The surface this nanobody covers is a stretch of beta strands and an adjoining loop on LPS-assembly lipoprotein from Rhodospirillales. It offers exposed backbone for hydrogen bonding, a hydrophobic patch and nearby arginines. Nothing here is measured: every structure and every effect on binding is a computed prediction.

The target sequence: MPRTPSTPLASGLHRLAAAWVLGAALALGGCGFQPMYGSHSTSAEAENLLGSVAIGPIGKDRTAQILRNDLIDKISAGRSAQNPRFRLDVQLETIELGGLIQTDSSITRYTVTMRGKISLVDLGSGQMVMNELARATTAYNVPQSEYGAIAAQQDAYRRASGQLADEIRSRIASYLETRPRN

The starting nanobody: EVQLVESGGGLVQPGRSLTLSCAASGFSIEGQVLGWYRQAPGKQRELVAAIFEEITVYADSVKGRFTISRDNAKNSIYLQMNSLRPEDTALYYCAIWVVGRGILRPDDPPDYWGQGTQVTVSS

Predicted starting complex, target first:
């Protein structure tokens, strides 16, 4: 039975919330010291618009489920868009390469690539405003234990998904900060 | 219509080299998983090498001697075979796994195969 997560999840959310509040200094981006006030209004606008992004279904397989959860967490901050302004669609491909022919008694190494075709649709205009390809690659070694092999694979999926979701969020945020106005 | 046409096979002496080529037509190899199989007489077909982007995998029996590569502009797949041995004698096939069908794993069968080119290593 899973125990209460007195765990990094709760700490991570608290630290994200704390960093979010203290992250008015996010406008200090880049190197060196920068004034807080001017940059914070821009970050706040982009952050609010990220919350307006609805995450479409991605697929039924394990990597698609992991990615969708990561995107909801990282882009919508778990808020799920109630009145979405944008819809993010991701077509995900996952490739494991390696372990084609095992050496005697050695641990096989796999490379996992998650590659997403990203579509961002402005729901007010109906236009596709972003159409890009993003990817993340990670690897795992396969231990002798069958349970260990499953755990190693799942960990690699989580790591690749987190990296891909970070990349996707970054691209959406960049678009939202630079997008044309009337 | 998709076609994969292998070439470069032949009869060679042990210790020599050959380069196999596979020209694809009717289908772009870019972004796909590409590979070479071989089938020796009386044996099952075995994967020799595979490539996806910059990631390569080789059978232990050929590691260090064979190199797989691709040229997207020529829509071609290559297998450089060095230090050939009699046990490398086989019919060699190029193969393509189409990316975009969920999770693609090494055990999945290829979507496209060539007709094969014979490599014979004997004195």
């Amino acid at each position: 039975m899973p125990r209460t997560p007195s765990t990094p999840l709760a700490s991570g959310l608290h630290r994200l919330a704390a960093a979010w509040v203290l992250g008015a200094a996010l406008a200090l981006g880049g190197c060196g010291f920068q004034p807080m006030y001017g940059s914070h209004s821009t970050s706040a606008e982009a952050e609010n618009l990220l919350g307006s992004v609805a995450i479409g279904p991605i697929g039924k397989d394990r990597t698609a489920q992991i990615l969708r959860n990561d995107l909801i967490d990282k882009i919508s901050a778990g808020r799920s868009a109630q009145n979405p302004r944008f819809r993010l669609d991701v077509q995900l491909e996952t490739i494991e390469l390696g372990g084609l022919i095992q050496t005697d008694s050695s641990i096989t190494r796999y490379t996992v690539t998650m590659r997403g075709k990203i579509s961002l649709v402005d729901l007010g205009s109906g236009q596709m405003v972003m159409n890009e390809l993003a990817r993340a690659t990670t690897a795992y070694n396969v231990p002798q234990s069958e349970y260990g092999a499953i755990a190693a694979q799942q960990d690699a999926y989580r790591r690749a998904s987190g990296q891909l979701a970070d990349e996707i969020r970054s691209r959406i945020a960049s678009y939202l900060e630079t997008r044309p106005r009337n | 219509e998709v076609q994969l046409v292998e070439s470069g096979g032949g009869l060679v002496q042990p210790g020599r080299s050959l380069t196999l080529s596979c020209a694809a037509s009717g289908f772009s190899i870019e972004g796909q998983v590409l590979g070479w199989y071989r089938q020796a007489p009386g044996k099952q077909r075995e994967l020799v090498a595979a490539i996806f982007e910059e990631i390569t995998v080789y059978a232990d029996s050929v590691k260090g001697r064979f190199t797989i590569s691709r040229d997207n502009a020529k829509n071609s797949i290559y297998l450089q075979m060095n230090s050939l041995r009699p046990e490398d004698t086989a019919l060699y096939y190029c193969a393509i796994w189409v990316v975009g069908r969920g999770i693609l794993r090494p055990d999945d069968p290829p979507d496209y195969w060539g007709q094969g080119t014979q490599v014979t290593v004997s004195s």

Numbering runs sequentially along each chain and follows no antibody scheme. At the start, the nanobody's CDR3 pairs its backbone with target Thr94 and Glu96. Hydrophobic side chains from all three CDRs gather around target Ile95 and Leu97, while binder Glu53 forms salt bridges with target Arg115 and Arg135. Mutations are always in the binder, and each variant is made from and compared with the working design, the best so far.

The first variant has arginine in place of Phe52 in CDR2 and phenylalanine in place of Leu104 in CDR3. Phe52 rests on target Ile95 and Thr113; Leu104 touches target Ile95 and makes backbone hydrogen bonds with Thr94 and Glu96. This variant is predicted to be a much weaker binder. It has no reliable pose. Repulsion near the target's arginines and crowding at binder position 104 are both plausible, but cannot be separated.

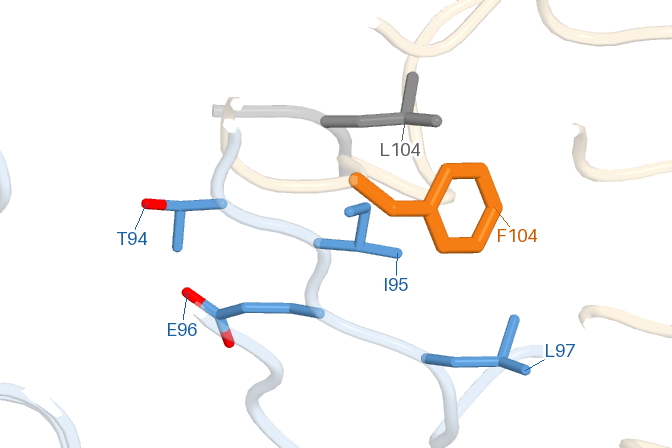
Phenylalanine in place of Leu104, overlaid on the earlier pose near target Thr94 to Leu97, with the old side chain gray, the new one orange and target residues blue. Throughout, dashed lines are the polar contacts of just the one model drawn; only those that persist from model to model count as bonds in the text.

Next come methionine in place of Ile55, a CDR2 residue lying against target Leu97, Thr111 and Thr137, and aspartate in place of the strand-pairing Leu104. Applied to the working design, the pair disfavors predicted binding. Its placement is uncertain, though aspartate is a poor strand former and could be repelled by target Glu96.

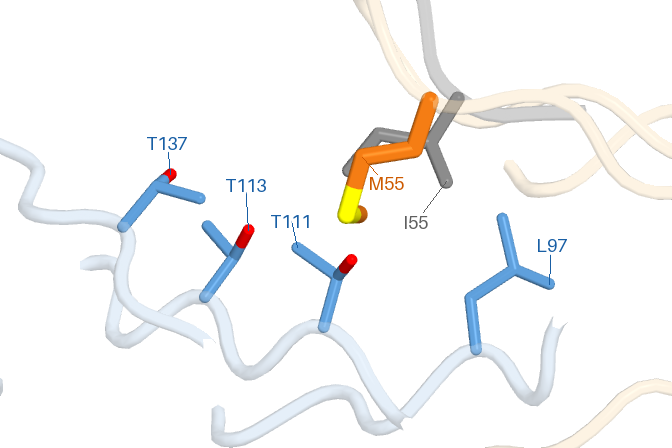
Methionine in place of Ile55, with target Leu97, Thr111, Thr113 and Thr137.

Serine in place of Ala59 in CDR2 accompanies serine in place of Arg105 in CDR3. Ala59 sits against target Ile101, while Arg105 only grazes target Glu96 and Gln153. With both mutations, the modelled complex seems about as tightly bound. The serines brush target Ile101 and Glu96 respectively, suggesting that neither original side chain contributes much in this setting. The starting design stays.

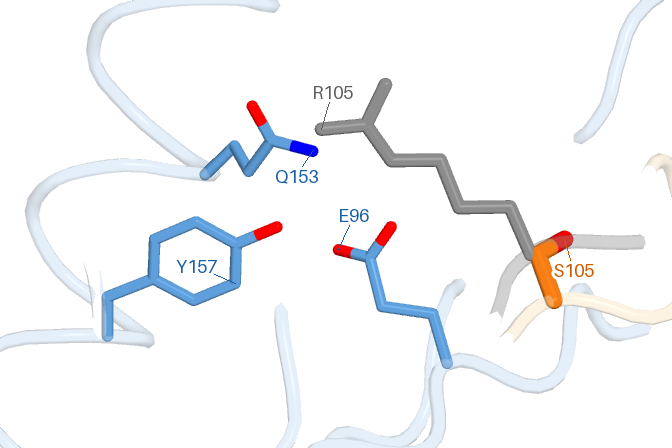
Serine in place of Arg105, with target Glu96, Gln153 and Tyr157.

Here asparagine in place of Val57 in CDR2 is examined with isoleucine in place of Pro106 in CDR3. Val57 contacts target Leu97 and Gly98, and Pro106 lightly meets target Glu96 and Gly98. Predicted binding is enhanced, and this becomes the working design. Asn57 hydrogen-bonds to the backbone of target Gly98 and touches Gly99. Ile106 lies against target Leu97 and Gly98 and pairs its backbone with Glu96. Proline lacks an amide hydrogen, so replacing it may extend the strand pairing, although either mutation could contribute.

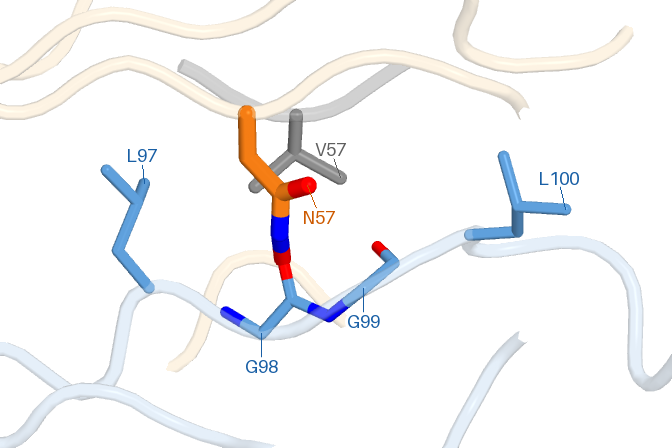
Asparagine in place of Val57, with target Leu97 to Leu100.

Methionine in place of Val33 in CDR1 comes with lysine in place of Tyr58 in CDR2. Val33 leans on target Ile95, and Tyr58 skims target Leu100. This variant is little different from the working design in computed binding and is not kept. Met33 reaches target Leu97 instead, and Lys58 pairs its backbone with target Ile101, but binder Glu54 loses a salt bridge to target Arg135. The gains and losses may cancel.

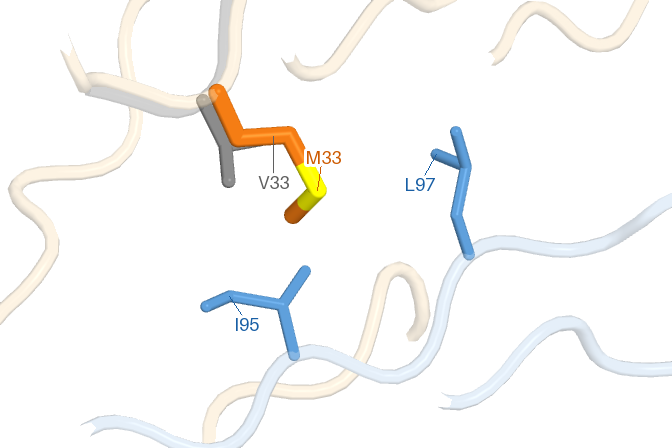
Methionine in place of Val33, with target Ile95 and Leu97.

Now consider tyrosine in place of Leu104, whose backbone bonds to target Thr94 and Glu96. As a variant of the working design, it is predicted to be a far weaker binder. Tyr104 keeps those bonds and also touches target Ile95, so the contacts do not explain the loss. Perhaps an aromatic ring fits poorly beside the paired strands.

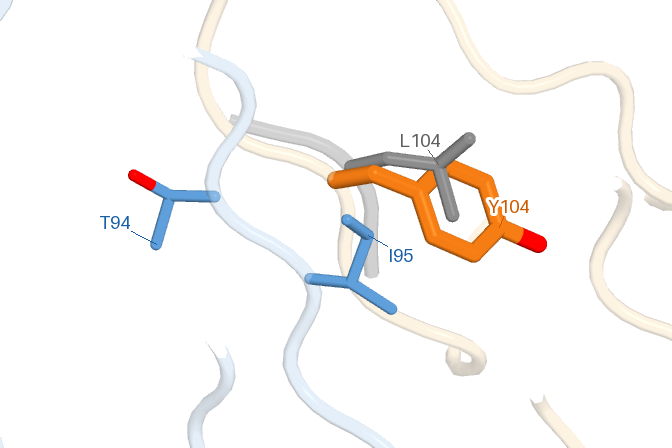
Tyrosine in place of Leu104, with target Thr94 and Ile95.

Proline in place of Arg101 changes a CDR3 residue with no lasting target contact. The mutation favors predicted binding and is carried forward. Pro101 only brushes target Leu92 and Glu93, so the benefit may be indirect: proline restricts the backbone and could hold the loop in a shape suited to pairing.

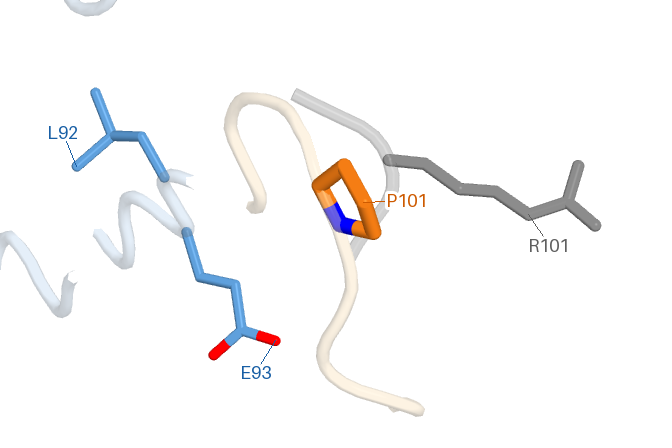
Proline in place of Arg101, with target Leu92 and Glu93.

Leucine in place of Ile103 joins tryptophan in place of Leu104. In CDR3, Ile103 nestles against target Asp61, Thr63 and Thr94, next to the backbone bonds of binder Leu104. The modelled complex seems much more loosely bound. Leu103 retains only target Thr94, while Trp104 keeps the backbone bonds and spreads over target Ile95, Glu96 and Leu97. Lost packing, excess bulk or both could be responsible.

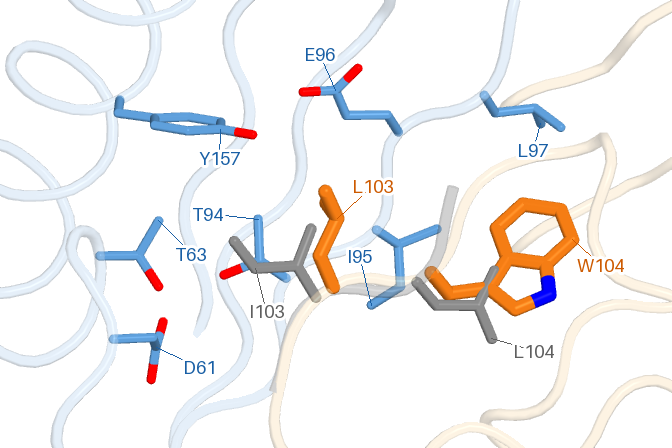
Tryptophan in place of Leu104 and leucine in place of Ile103, with target Asp61, Thr63, Thr94 to Leu97 and Tyr157.

Here glutamate in place of Phe52 is examined with valine in place of Asn57, restoring that starting residue. Phe52 contacts target Ile95, Thr113 and Arg115, and Asn57 hydrogen-bonds to target Gly98. Computed binding is enhanced, and both mutations enter the working design. Glu52 still touches target Ile95 and forms salt bridges with Arg115 and Arg135, while Val57 covers target Leu97 through Gly99. Binder Glu53 and Glu54 lose their respective bridges to those arginines, and binder Asp60 loses a backbone bond to target Ile101. Position 52 may be a better place for negative charge, though its effect is not isolated.

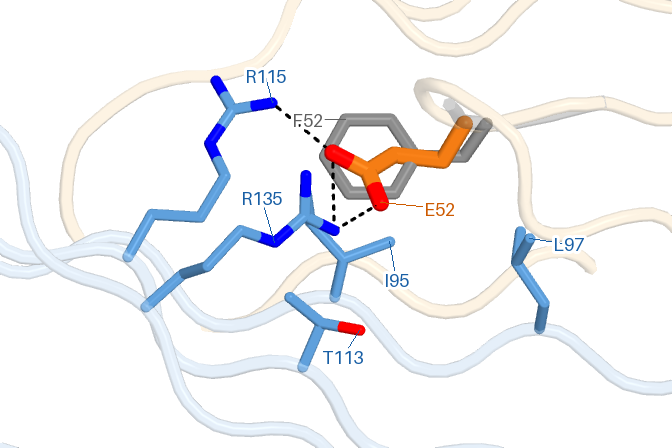
Glutamate in place of Phe52, with target Ile95, Leu97, Thr113, Arg115 and Arg135.

Glutamine in place of Val57, which covers target Leu97 through Gly99, is combined with aspartate in place of the strand-pairing Leu104. The variant is expected to be a much weaker binder. No dependable pose emerges. Both variants containing Asp104 fare poorly, which casts suspicion on it, but each carries another mutation.

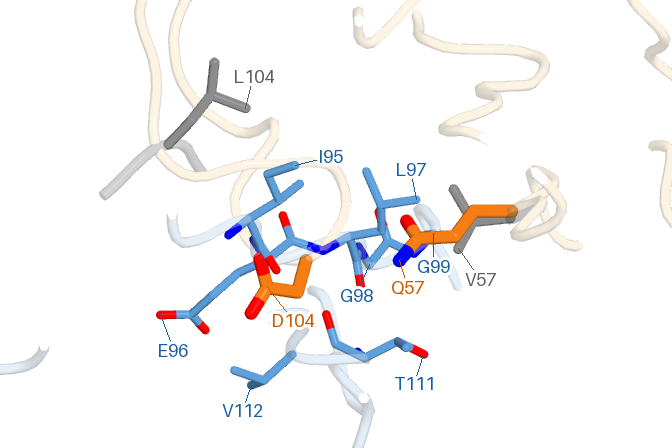
Glutamine in place of Val57 and aspartate in place of Leu104, overlaid on the earlier pose near target Ile95 to Gly99.

Leucine in place of Ile51, a CDR2 residue that grazes target Leu97, comes with leucine in place of Val57, on target Leu97 through Gly99. Together they are roughly neutral for predicted binding and are left behind. Leu51 has no persistent contact, and Leu57 meets target Leu97, Gly98 and Leu100, apparently preserving the hydrophobic cover.

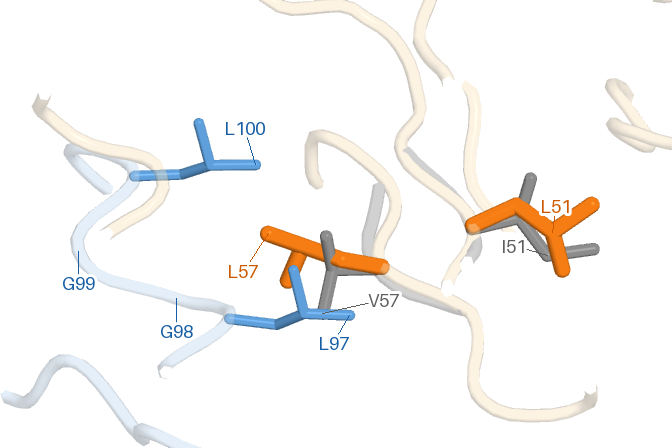
Leucine in place of both Val57 and Ile51, with target Leu97 to Leu100.

Leucine in place of Val33 and isoleucine in place of Val99 enlarge side chains that touch target Ile95; Val99, in CDR3, also meets target Glu93 and Arg115. The modelled complex seems about as tightly bound, and the working design stands. Ile99 keeps the same partners and Leu33 shifts to target Leu97. Binder Glu52 leaves target Ile95, and binder Asp107 loses its hydrogen bond to target Tyr110. The extra bulk appears merely to rearrange contacts.

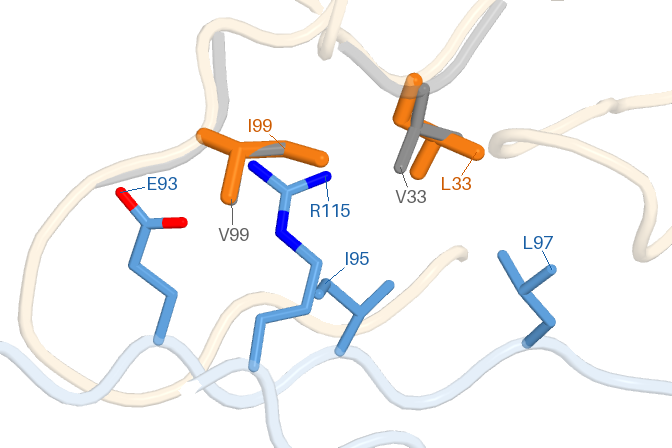
Isoleucine in place of Val99 and leucine in place of Val33, with target Glu93, Ile95, Leu97 and Arg115.

Tyrosine in place of Gly102 is examined next, where CDR3 pairs its backbone with target Thr94. Predicted binding is essentially unaffected, so glycine stays. The backbone bond persists, binder Glu54 gains a salt bridge to target Arg135 as binder Glu53 loses its packing there, and binder Ile103 reaches target Asp61. This position probably contributes mainly through its backbone.

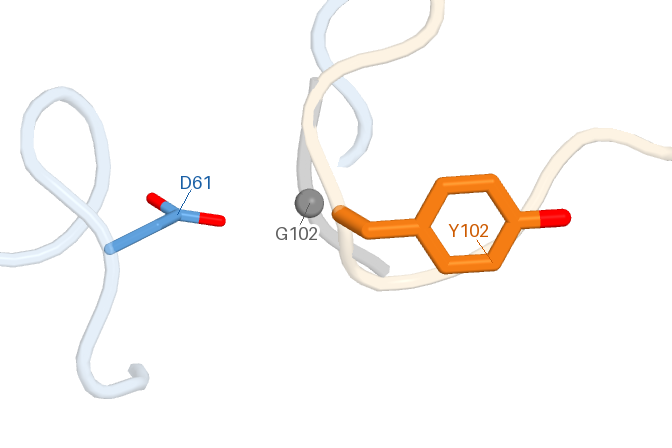
Tyrosine in place of Gly102, with target Asp61.

Phenylalanine in place of Arg105 changes a residue that now forms a salt bridge with target Glu96 and a hydrogen bond with target Tyr110, lying against both. This variant is computed to bind far more weakly than the working design. It cannot be placed reliably, and phenylalanine can supply neither polar interaction. Serine may have been tolerated earlier because the arginine was then hardly engaged.

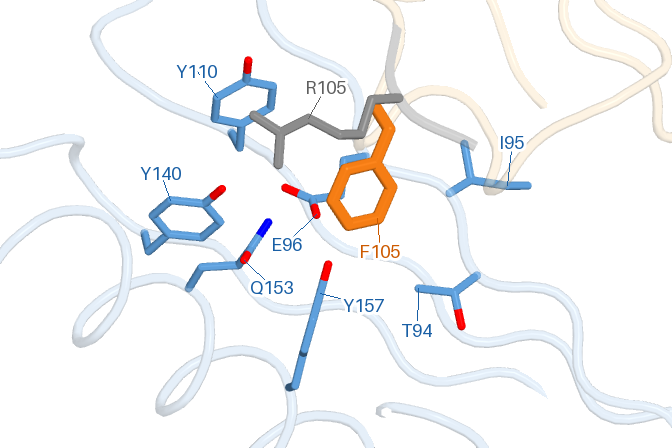
Phenylalanine in place of Arg105, overlaid on the earlier pose near target Glu96, Tyr110, Tyr140, Gln153 and Tyr157.

Threonine in place of Val33, on target Ile95, accompanies tyrosine in place of Gly100, a CDR3 residue skimming target Leu92 and Glu93. The result is predicted to be a much weaker binder. With its pose unresolved, the cause could be a hydroxyl on the hydrophobic patch, a ring the loop cannot accommodate, or both.

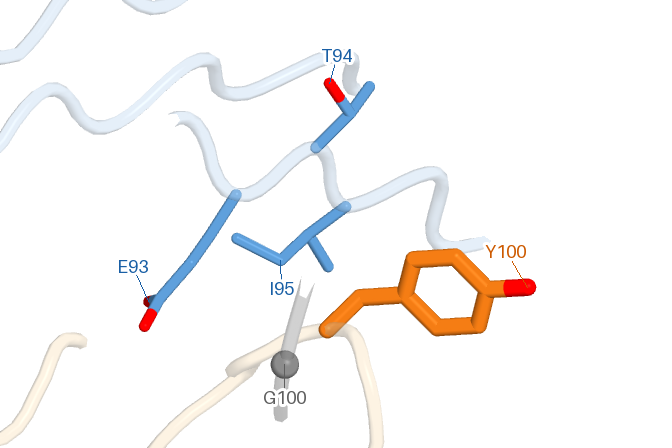
Tyrosine in place of Gly100, with target Glu93, Thr94 and Ile95.

Glutamate in place of Val99 is paired with tryptophan in place of Ile106. Val99 contacts target Glu93, Ile95 and Arg115; Ile106 bonds to target Glu96 and covers Leu97 and Gly98. These mutations strongly disfavor predicted binding. No clear pose is found, but repulsion from target Glu93 and crowding by tryptophan are reasonable guesses.

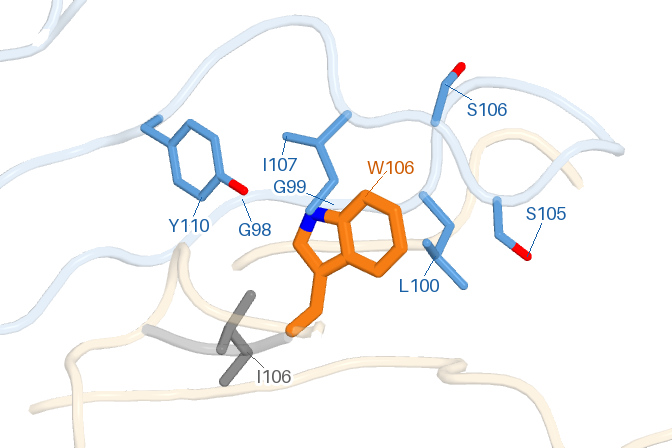
Tryptophan in place of Ile106, overlaid on the earlier pose near target Gly98 to Leu100, Ile107 and Tyr110.

Leucine in place of Gly100 adds a side chain where the binder grazes target Leu92 and Glu93. The modelled complex seems about as tightly bound, and the mutation is not retained. The leucine brushes target Glu93, and binder Ile103 gains contact with target Asp61. Glycine therefore seems dispensable here.

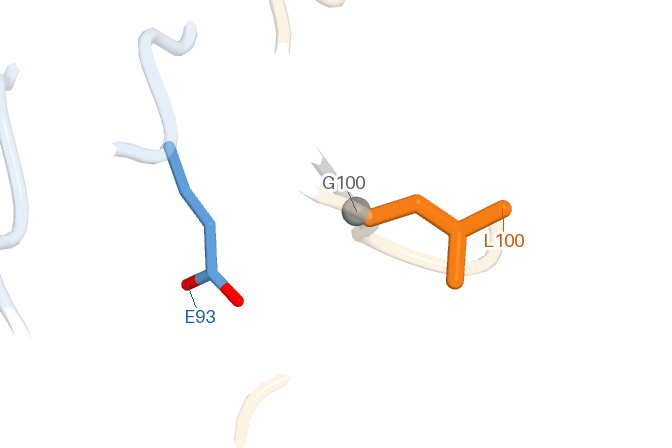
Leucine in place of Gly100, with target Glu93.

The best design overall has glutamate in place of Phe52, proline in place of Arg101 and isoleucine in place of Pro106. It is predicted to bind far better than the start, with a confidently modelled interface.

Its sequence: EVQLVESGGGLVQPGRSLTLSCAASGFSIEGQVLGWYRQAPGKQRELVAAIEEEITVYADSVKGRFTISRDNAKNSIYLQMNSLRPEDTALYYCAIWVVGPGILRIDDPPDYWGQGTQVTVSS

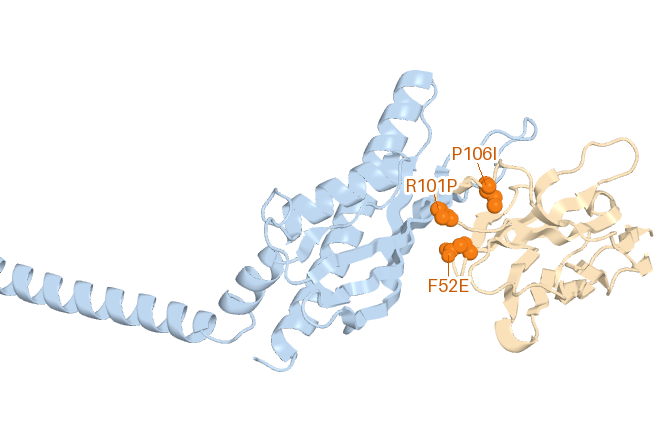
The whole final complex, with the target pale blue, the binder pale orange and side chains that differ from the start as orange spheres.

The predictions favor a CDR3 that pairs with target Thr94 and Glu96 through the backbone of binder positions 102, 104 and 106, preceded by proline at 101. They favor aliphatic side chains at binder positions 33, 55, 57, 99 and 106 around target Ile95 and Leu97, with isoleucine kept at 103 and leucine at 104. Complementary charges complete the interface: binder Glu52 faces target Arg115 and Arg135, and binder Arg105 engages target Glu96 and Tyr110. The clearest things to avoid are tyrosine at binder position 104 and phenylalanine at 105. Other aromatics or aspartate at 104, arginine at 52, glutamate at 99 and tryptophan at 106 also look unfavorable, though that evidence comes only from paired mutations.